A binder for this bacterial PilZ domain-containing protein had to meet two chemical demands at once. The site combines greasy leucine, methionine and phenylalanine side chains with loops rich in asparagine and arginine. Covering such a surface shields nonpolar groups from water, but it also takes water away from polar groups, which then need new partners.

The target sequence: MITSTKERRAFQRMIINAPVTVFQQQQVLEGVCRDLSANGMGIAVAEHQLDVSQPIRVSLATNNNLLPPFEALARIIRVLEEEDGLLLAIEFQSQA

The starting design, an 84-residue minibinder: SLKEQAEKIAKEYRELAKEVIEEEGFPKEVYNSKDFYYREENGRLVAEIDVDFNEKSEKYKRLALLFAIIHFQMKNKIEELQKQ

Every structure and outcome here was computed, and none was measured. A script chose the mutations, and each candidate was compared with its parent, the best design up to that point.

## Candidate 1: Two aromatic substitutions

Mutating Leu65 to Phe and Phe72 to Tyr, both in the binder's second helix, left predicted binding about the same. Each kept its old partners and added one: the target's Leu36 for Phe65, and the target's Ala72 for Tyr72. Touching more residues brought no clear benefit, and the starting design remained the parent.

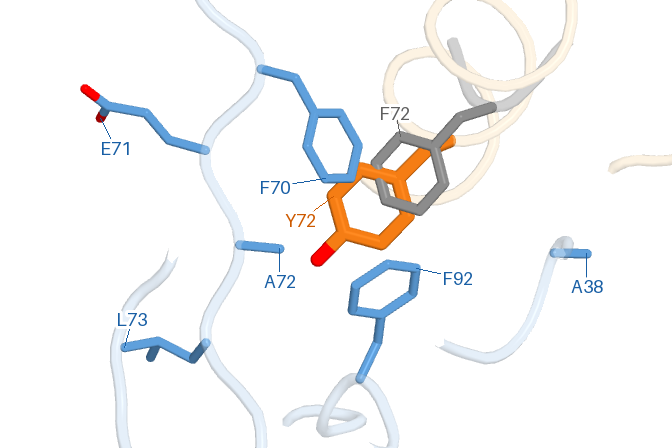
Phe72 to Tyr, with the old side chain in gray, the new one in orange and target residues including Phe70, Ala72 and Phe92 in blue. Each close-up shows one of several predicted models, with close polar atoms joined by dashes; the text goes by what most predictions agree on, which may be fewer bonds.

## Candidate 2: Methionine and glutamine

Ile49 to Met with Lys61 to Gln was predicted to improve binding. On the binder's second strand, position 49 went from touching the target's Gln12 and Met14 to lying against its Phe11, with a hydrogen bond between the backbones. In the second helix, Gln61 settled against the target's Ile15 and Ile16, which lysine had only grazed, and hydrogen-bonded to its Asn17. A neutral amide may suit that partly greasy spot, though either mutation could have supplied the gain. Both were carried forward.

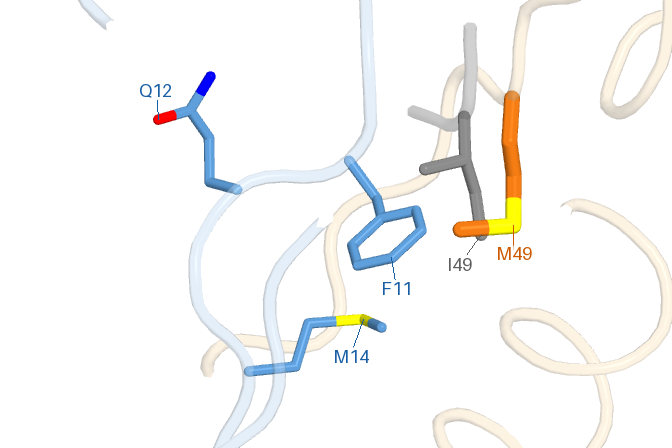
Ile49 to Met, with the target's Phe11, Gln12 and Met14.

## Candidate 3: Positions 49 and 65

Met49 to Lys plus Leu65 to Met was predicted to impair binding severely. In the parent, these residues touched the target's Phe11 and Ile16 respectively, but the candidate could not be placed reliably. A charge in the nonpolar surroundings of position 49 is a plausible cause. Neither mutation was kept.

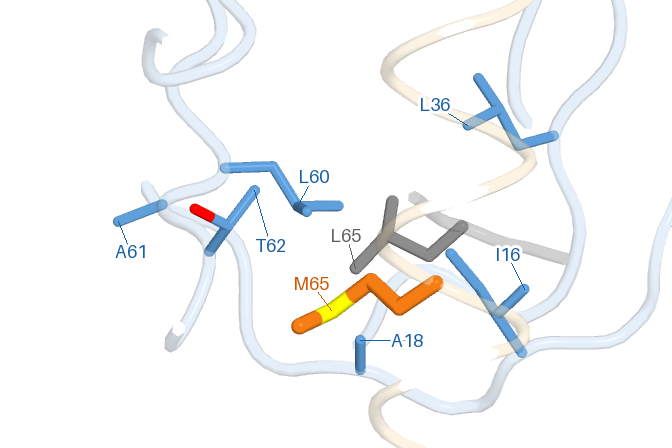
Leu65 to Met, with target residues including Ile16, Leu36 and Leu60.

## Candidate 4: Changes in both helices

Together, Glu19 to Arg, Phe72 to Tyr and Leu81 to Ile were predicted to improve binding. Tyr72 stayed against the target's Ala38, Phe70 and Phe92, gave up its Phe11 and Leu36, and gained a hydrogen bond to its Gln95. Position 19 still only brushed the target's Leu66, and position 81 made no lasting contact.

Elsewhere, the backbone bond from binder Met49 to target Phe11 gave way to one from binder Val51 to target Gln12. The tyrosine hydroxyl is a tempting explanation, but the same mutation had been part of the neutral first candidate. All three mutations entered the parent.

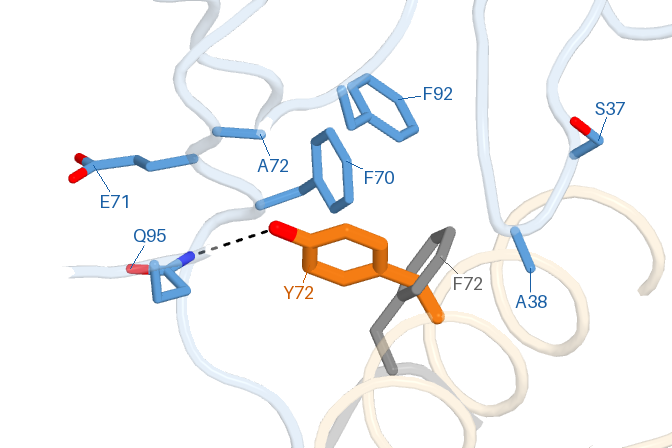
Phe72 to Tyr, with target residues including Ala38, Phe70, Phe92 and Gln95.

## Candidate 5: Two glutamates

Glu23 to Gln and Glu48 to Asp were predicted to impair binding. In the first helix, Gln23 kept a hydrogen bond to the target's Asn65 and touched its Leu66, but lost the bond to the Asn65 backbone. On the second strand, position 48 lost its salt bridge to the target's Arg9, probably because aspartate has a shorter reach. The parent was retained.

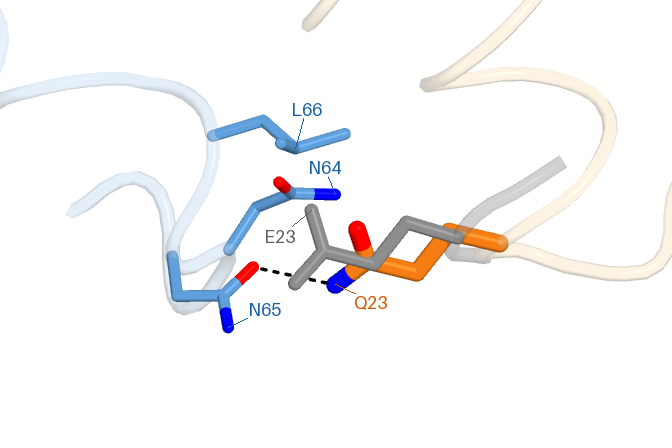
Glu23 to Gln, with the target's Asn64, Asn65 and Leu66.

## Candidate 6: Strand, loop and helix

Predicted binding hardly moved with Glu41 to Lys, Val51 to Ile and Leu65 to Met. Lys41, on the first strand, came into fuller contact with the target's Arg9, while the other two positions kept their partners. Ile51 preserved the backbone bond to the target's Gln12, an interaction that needs no particular side-chain group. The parent stayed as it was.

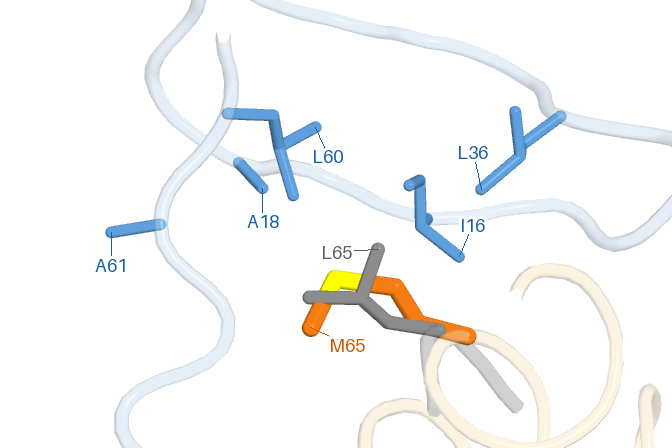
Leu65 to Met, with target residues including Ile16, Ala18 and Leu60.

## Candidate 7: Arginines and a histidine

Glu23 to Arg, Ala64 to Arg and Ile69 to His were predicted to leave binding much as it was. Arg64 and His69 formed hydrogen bonds to the target backbone at Ile15 and Pro68 respectively, while Arg23 lost the one at Asn65. The new bonds may only have repaid that loss and the cost of taking polar groups out of water. None of the mutations was adopted.

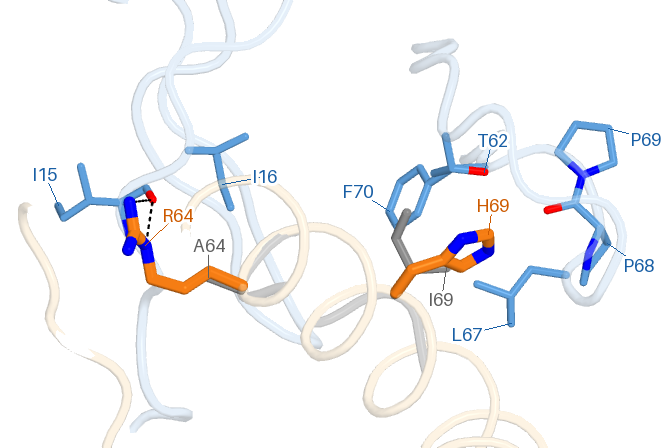
Ile69 to His and Ala64 to Arg, with target residues including Ile15, Thr62, Pro68 and Phe70.

## Candidate 8: Neighbors in the first helix

The pairing of Glu23 to Asp with Glu24 to Arg was predicted to impair binding greatly. The parent's glutamates had hydrogen-bonded to the target's Asn65 and Asn64. Shortening one and reversing the other's charge may have released that loop, although no trustworthy bound arrangement emerged to show it. The candidate was dropped.

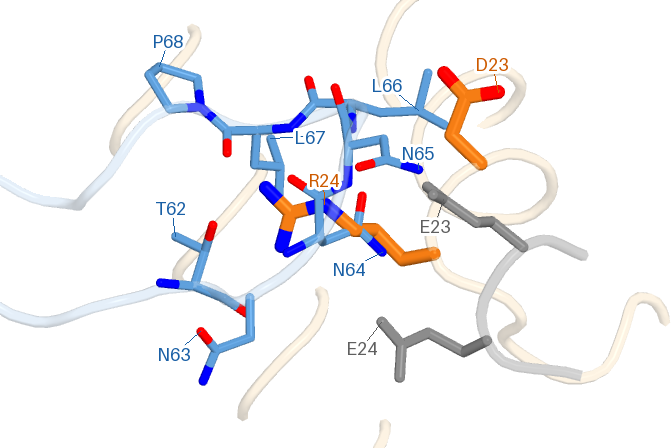
Glu23 to Asp and Glu24 to Arg, laid onto the parent's pose beside the target's Thr62 through Pro68.

## Candidate 9: Along the second helix

Gln61 to His, Leu66 to Val and Ile70 to Met were predicted to impair binding sharply. His61 only skimmed the target's Ile16, where glutamine had rested. The smaller Val66 traded the target's Thr62 for its Asn64. Both Val66 and Met70 still met the target's Leu67, but the binder's Val20 no longer did. Looser packing around that leucine may have contributed, and the parent stood.

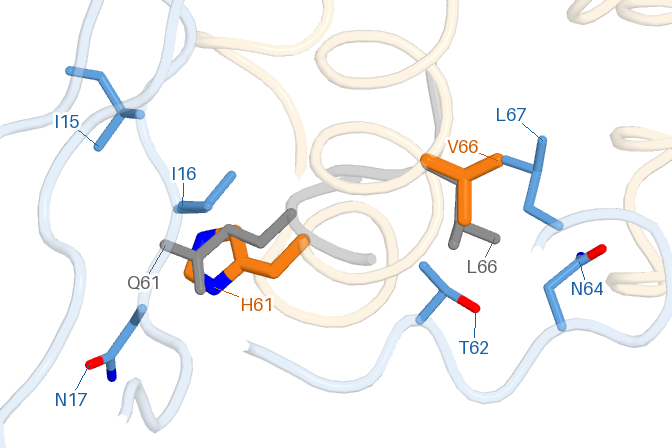
Leu66 to Val and Gln61 to His, with target residues including Ile16, Thr62, Asn64 and Leu67.

## Candidate 10: Positions 24 and 68

A large impairment of binding was predicted for Glu24 to Arg with Ala68 to Met. Glu24 had bonded to the target's Asn64, and the small Ala68 had sat against its Met14 and Leu36. Charge reversal, crowding or both could be responsible, but the modelled complex was too uncertain to tell. Both mutations were discarded.

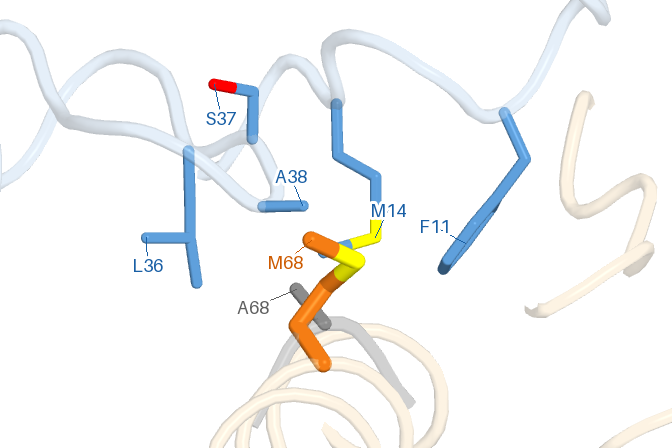
Ala68 to Met, with target residues including Phe11, Met14 and Leu36.

## Candidate 11: Exchanging charges and valines

Arg39 to Val, Val46 to Glu and Arg62 to Val were predicted to impair binding heavily. Arg62 had hydrogen-bonded to the target backbone at Thr62 and Asn63, which a valine side chain cannot do. On the second strand, Glu46 lost valine's contact with the target's Phe11, while position 39 had no stable contact before or after. The binder also shifted on the target, and the candidate was set aside.

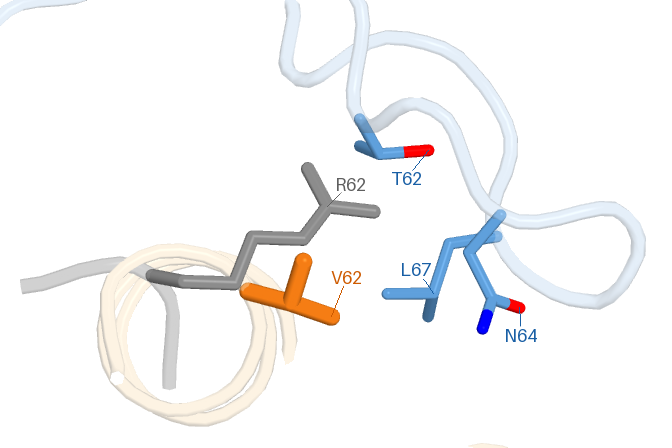
Arg62 to Val, with the parent laid onto the new pose beside the target's Thr62, Asn64 and Leu67.

## Candidate 12: Three hydrogen-bonding side chains

Glu24 to Asp, Arg62 to Met and Tyr72 to Phe were predicted to impair binding severely. The original side chains had all made hydrogen bonds, to the target's Asn64, its Thr62 and Asn63 backbone, and its Gln95 respectively. Each mutation removed a bonding group or shortened its reach, which may explain why no dependable placement was found. The parent was unchanged.

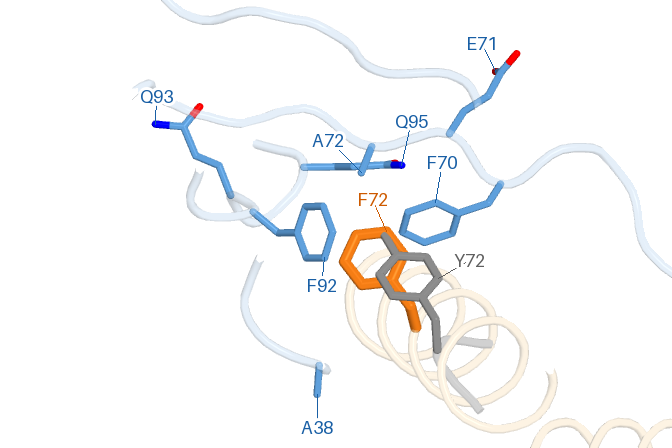
Tyr72 to Phe, with target residues including Phe70, Phe92 and Gln95.

## Candidate 13: One larger, one smaller

Changing Ala68 to Phe and Lys75 to Thr was predicted to impair binding. The new ring reached widely, adding the target's Phe11, Ser37, Ala38 and Phe70, but the binder moved and its Val51 lost the backbone bond to the target's Gln12. Thr75 also gave up lysine's contacts with the target's Phe11 and Ala38. The ring may have acted as a wedge between closely fitted surfaces. Neither mutation went forward.

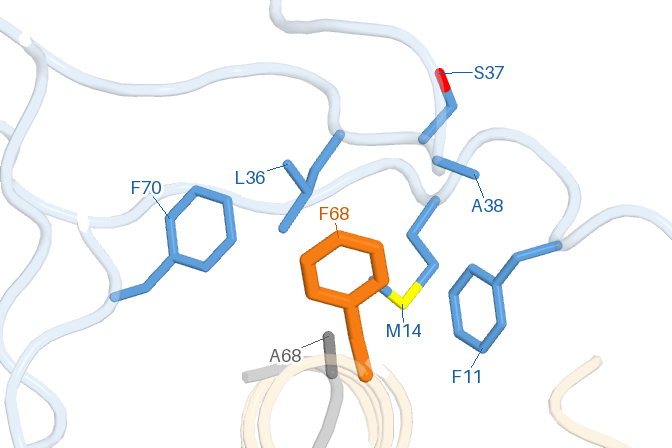
Ala68 to Phe, with target residues including Phe11, Met14, Leu36 and Phe70.

## Candidate 14: Neighbors in the second helix

Ala64 to Ser with Leu65 to Met was predicted to improve binding. Ser64 still lay against the target's Met14, and Met65 against its Ile16 and Leu60. Farther away, the binder's Lys83 gained hydrogen bonds to the target backbone at Gln95 and Ala96. The local contacts did not explain the gain, and Met65 had already appeared in neutral and unfavorable combinations. This candidate became the parent.

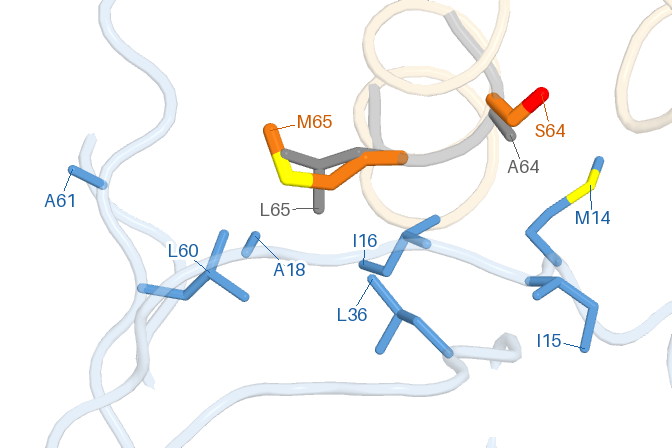
Leu65 to Met and Ala64 to Ser, with target residues including Met14, Ile16 and Leu60.

## Candidate 15: Positions 47, 66 and 75

Ala47 to Leu, Leu66 to Tyr and Lys75 to Ile were predicted to impair binding greatly. In the parent, binder Leu66 fitted against the target's Thr62 and Leu67, while Ala47 and Lys75 lay near the target's Phe11. Bulkier or branched replacements may not have fitted, but there was no reliable complex to inspect. The parent was kept.

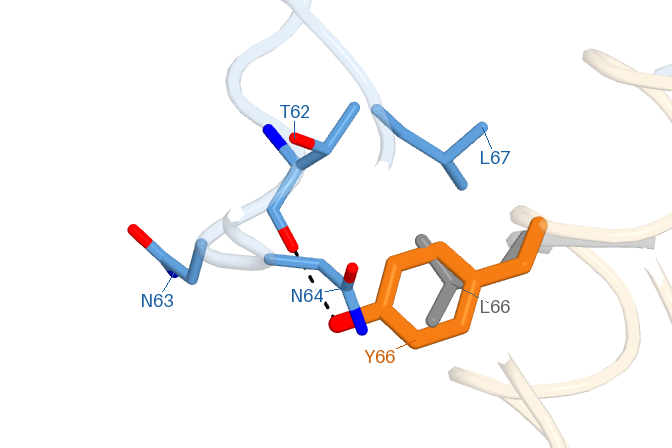
Binder Leu66 to Tyr, with the target's Thr62, Asn63, Asn64 and Leu67.

## Candidate 16: Replacing three charges

For Glu24 to Gly, Arg39 to Tyr and Glu41 to Phe, the prediction was strongly impaired binding. Glycine, which also tends to destabilize helices, lost the hydrogen bond to the target's Asn64, and the binder's Glu23 lost one to the target's Asn65. On the first strand, both aromatic replacements lost contact with the target's Arg9, including the salt bridge Glu41 had made. The mutations were rejected.

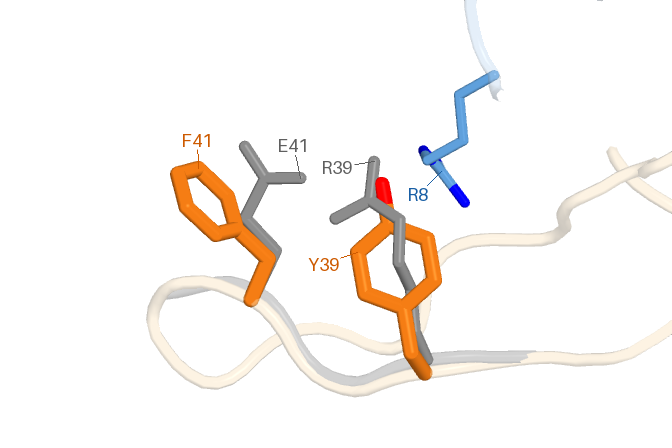
Arg39 to Tyr and Glu41 to Phe, with the parent laid onto the new pose beside the target's Arg8.

## Candidate 17: The first helix and a loop

Lys8 to Glu, Ala10 to Val and Asp50 to Glu were predicted to improve binding. Positions 8 and 10 had no persistent contact with the target, and position 50 only grazed its Gln12 before and after. The binder's Glu55 gained contact with the target's Ile15, while binder Lys83 let go of target Ala96. These changes offered no clear explanation, but all three mutations were carried forward.

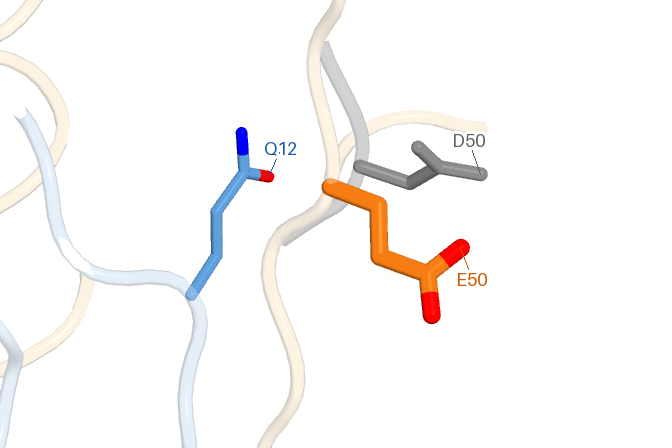
Asp50 to Glu, with the target's Gln12.

## Candidate 18: Positions 24 and 71

Glu24 to Gln with His71 to Met was predicted to impair binding by a wide margin. Met71 kept histidine's contacts with the target's Phe11 and Ala38. Gln24, however, lost the hydrogen bond to the target's Asn64, and the binder's Glu23 switched a bond from target Asn65 to Asn64. Since glutamine is close to glutamate in size, the carboxylate itself may have mattered. Neither mutation was retained.

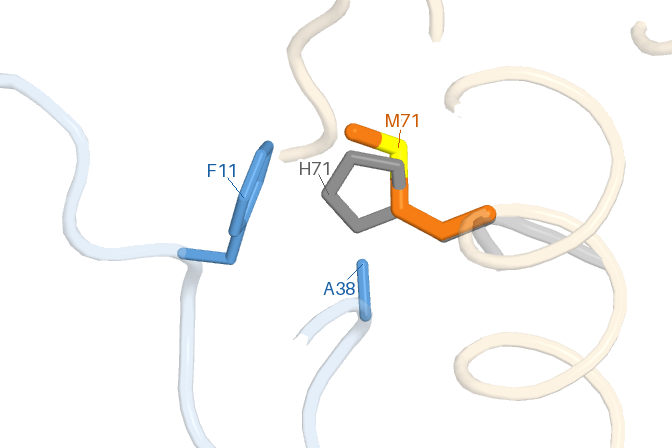
His71 to Met, with the target's Phe11 and Ala38.

## The resulting design

Candidate 17 was the best overall, with a confidently modelled interface and far better predicted binding than the starting design. It carried Lys8 to Glu, Ala10 to Val, Glu19 to Arg, Ile49 to Met, Asp50 to Glu, Lys61 to Gln, Ala64 to Ser, Leu65 to Met, Phe72 to Tyr and Leu81 to Ile.

Its sequence: SLKEQAEEIVKEYRELAKRVIEEEGFPKEVYNSKDFYYREENGRLVAEMEVDFNEKSEKYQRLSMLFAIIHYQMKNKIEEIQKQ

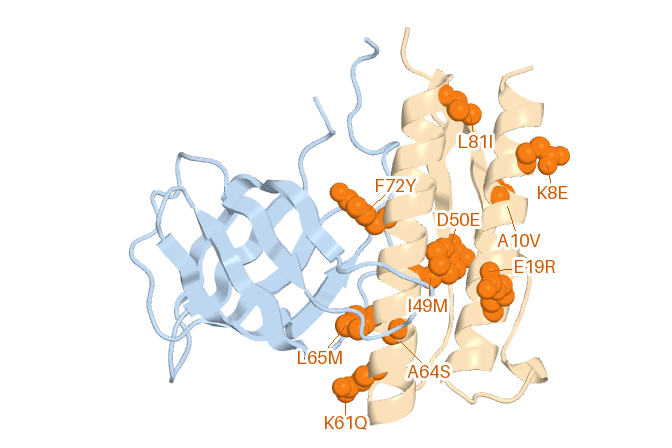
The final complex, with the target in pale blue, the binder in pale orange and side chains that differ from the start as orange spheres.

## What this target wants

The predictions favored a largely nonpolar face on the binder's second helix. Met65 covered the target's Ile16 and Leu60, a small Ala68 met its Leu36, Ile69 met its Phe70, and the aromatic Tyr72 lay against its Phe70 and Phe92. The binder's Val20, Leu66 and Ile70 gathered around the target's Leu67. Binder Met49 and Val51 covered target Met14, while binder Val46, His71 and the long Lys75 side chain met target Phe11.

Around that packing, the predictions favored hydrogen bonds to the target's loops: binder Glu23 to target Asn65, Glu24 to target Asn64, Arg62 to the target backbone at Thr62 and Asn63, and the Val51 backbone to target Gln12. Glutamate at position 24 had the most consistent support, since every candidate that replaced it was predicted to bind far worse.

Mutations always came in groups, so each preference remains an inference. With that caution, the predictions argued against replacing the binder's Glu24 or Arg62, enlarging its Ala68, resizing its Leu66, shortening its Lys75, or putting charges at its positions 46 and 49.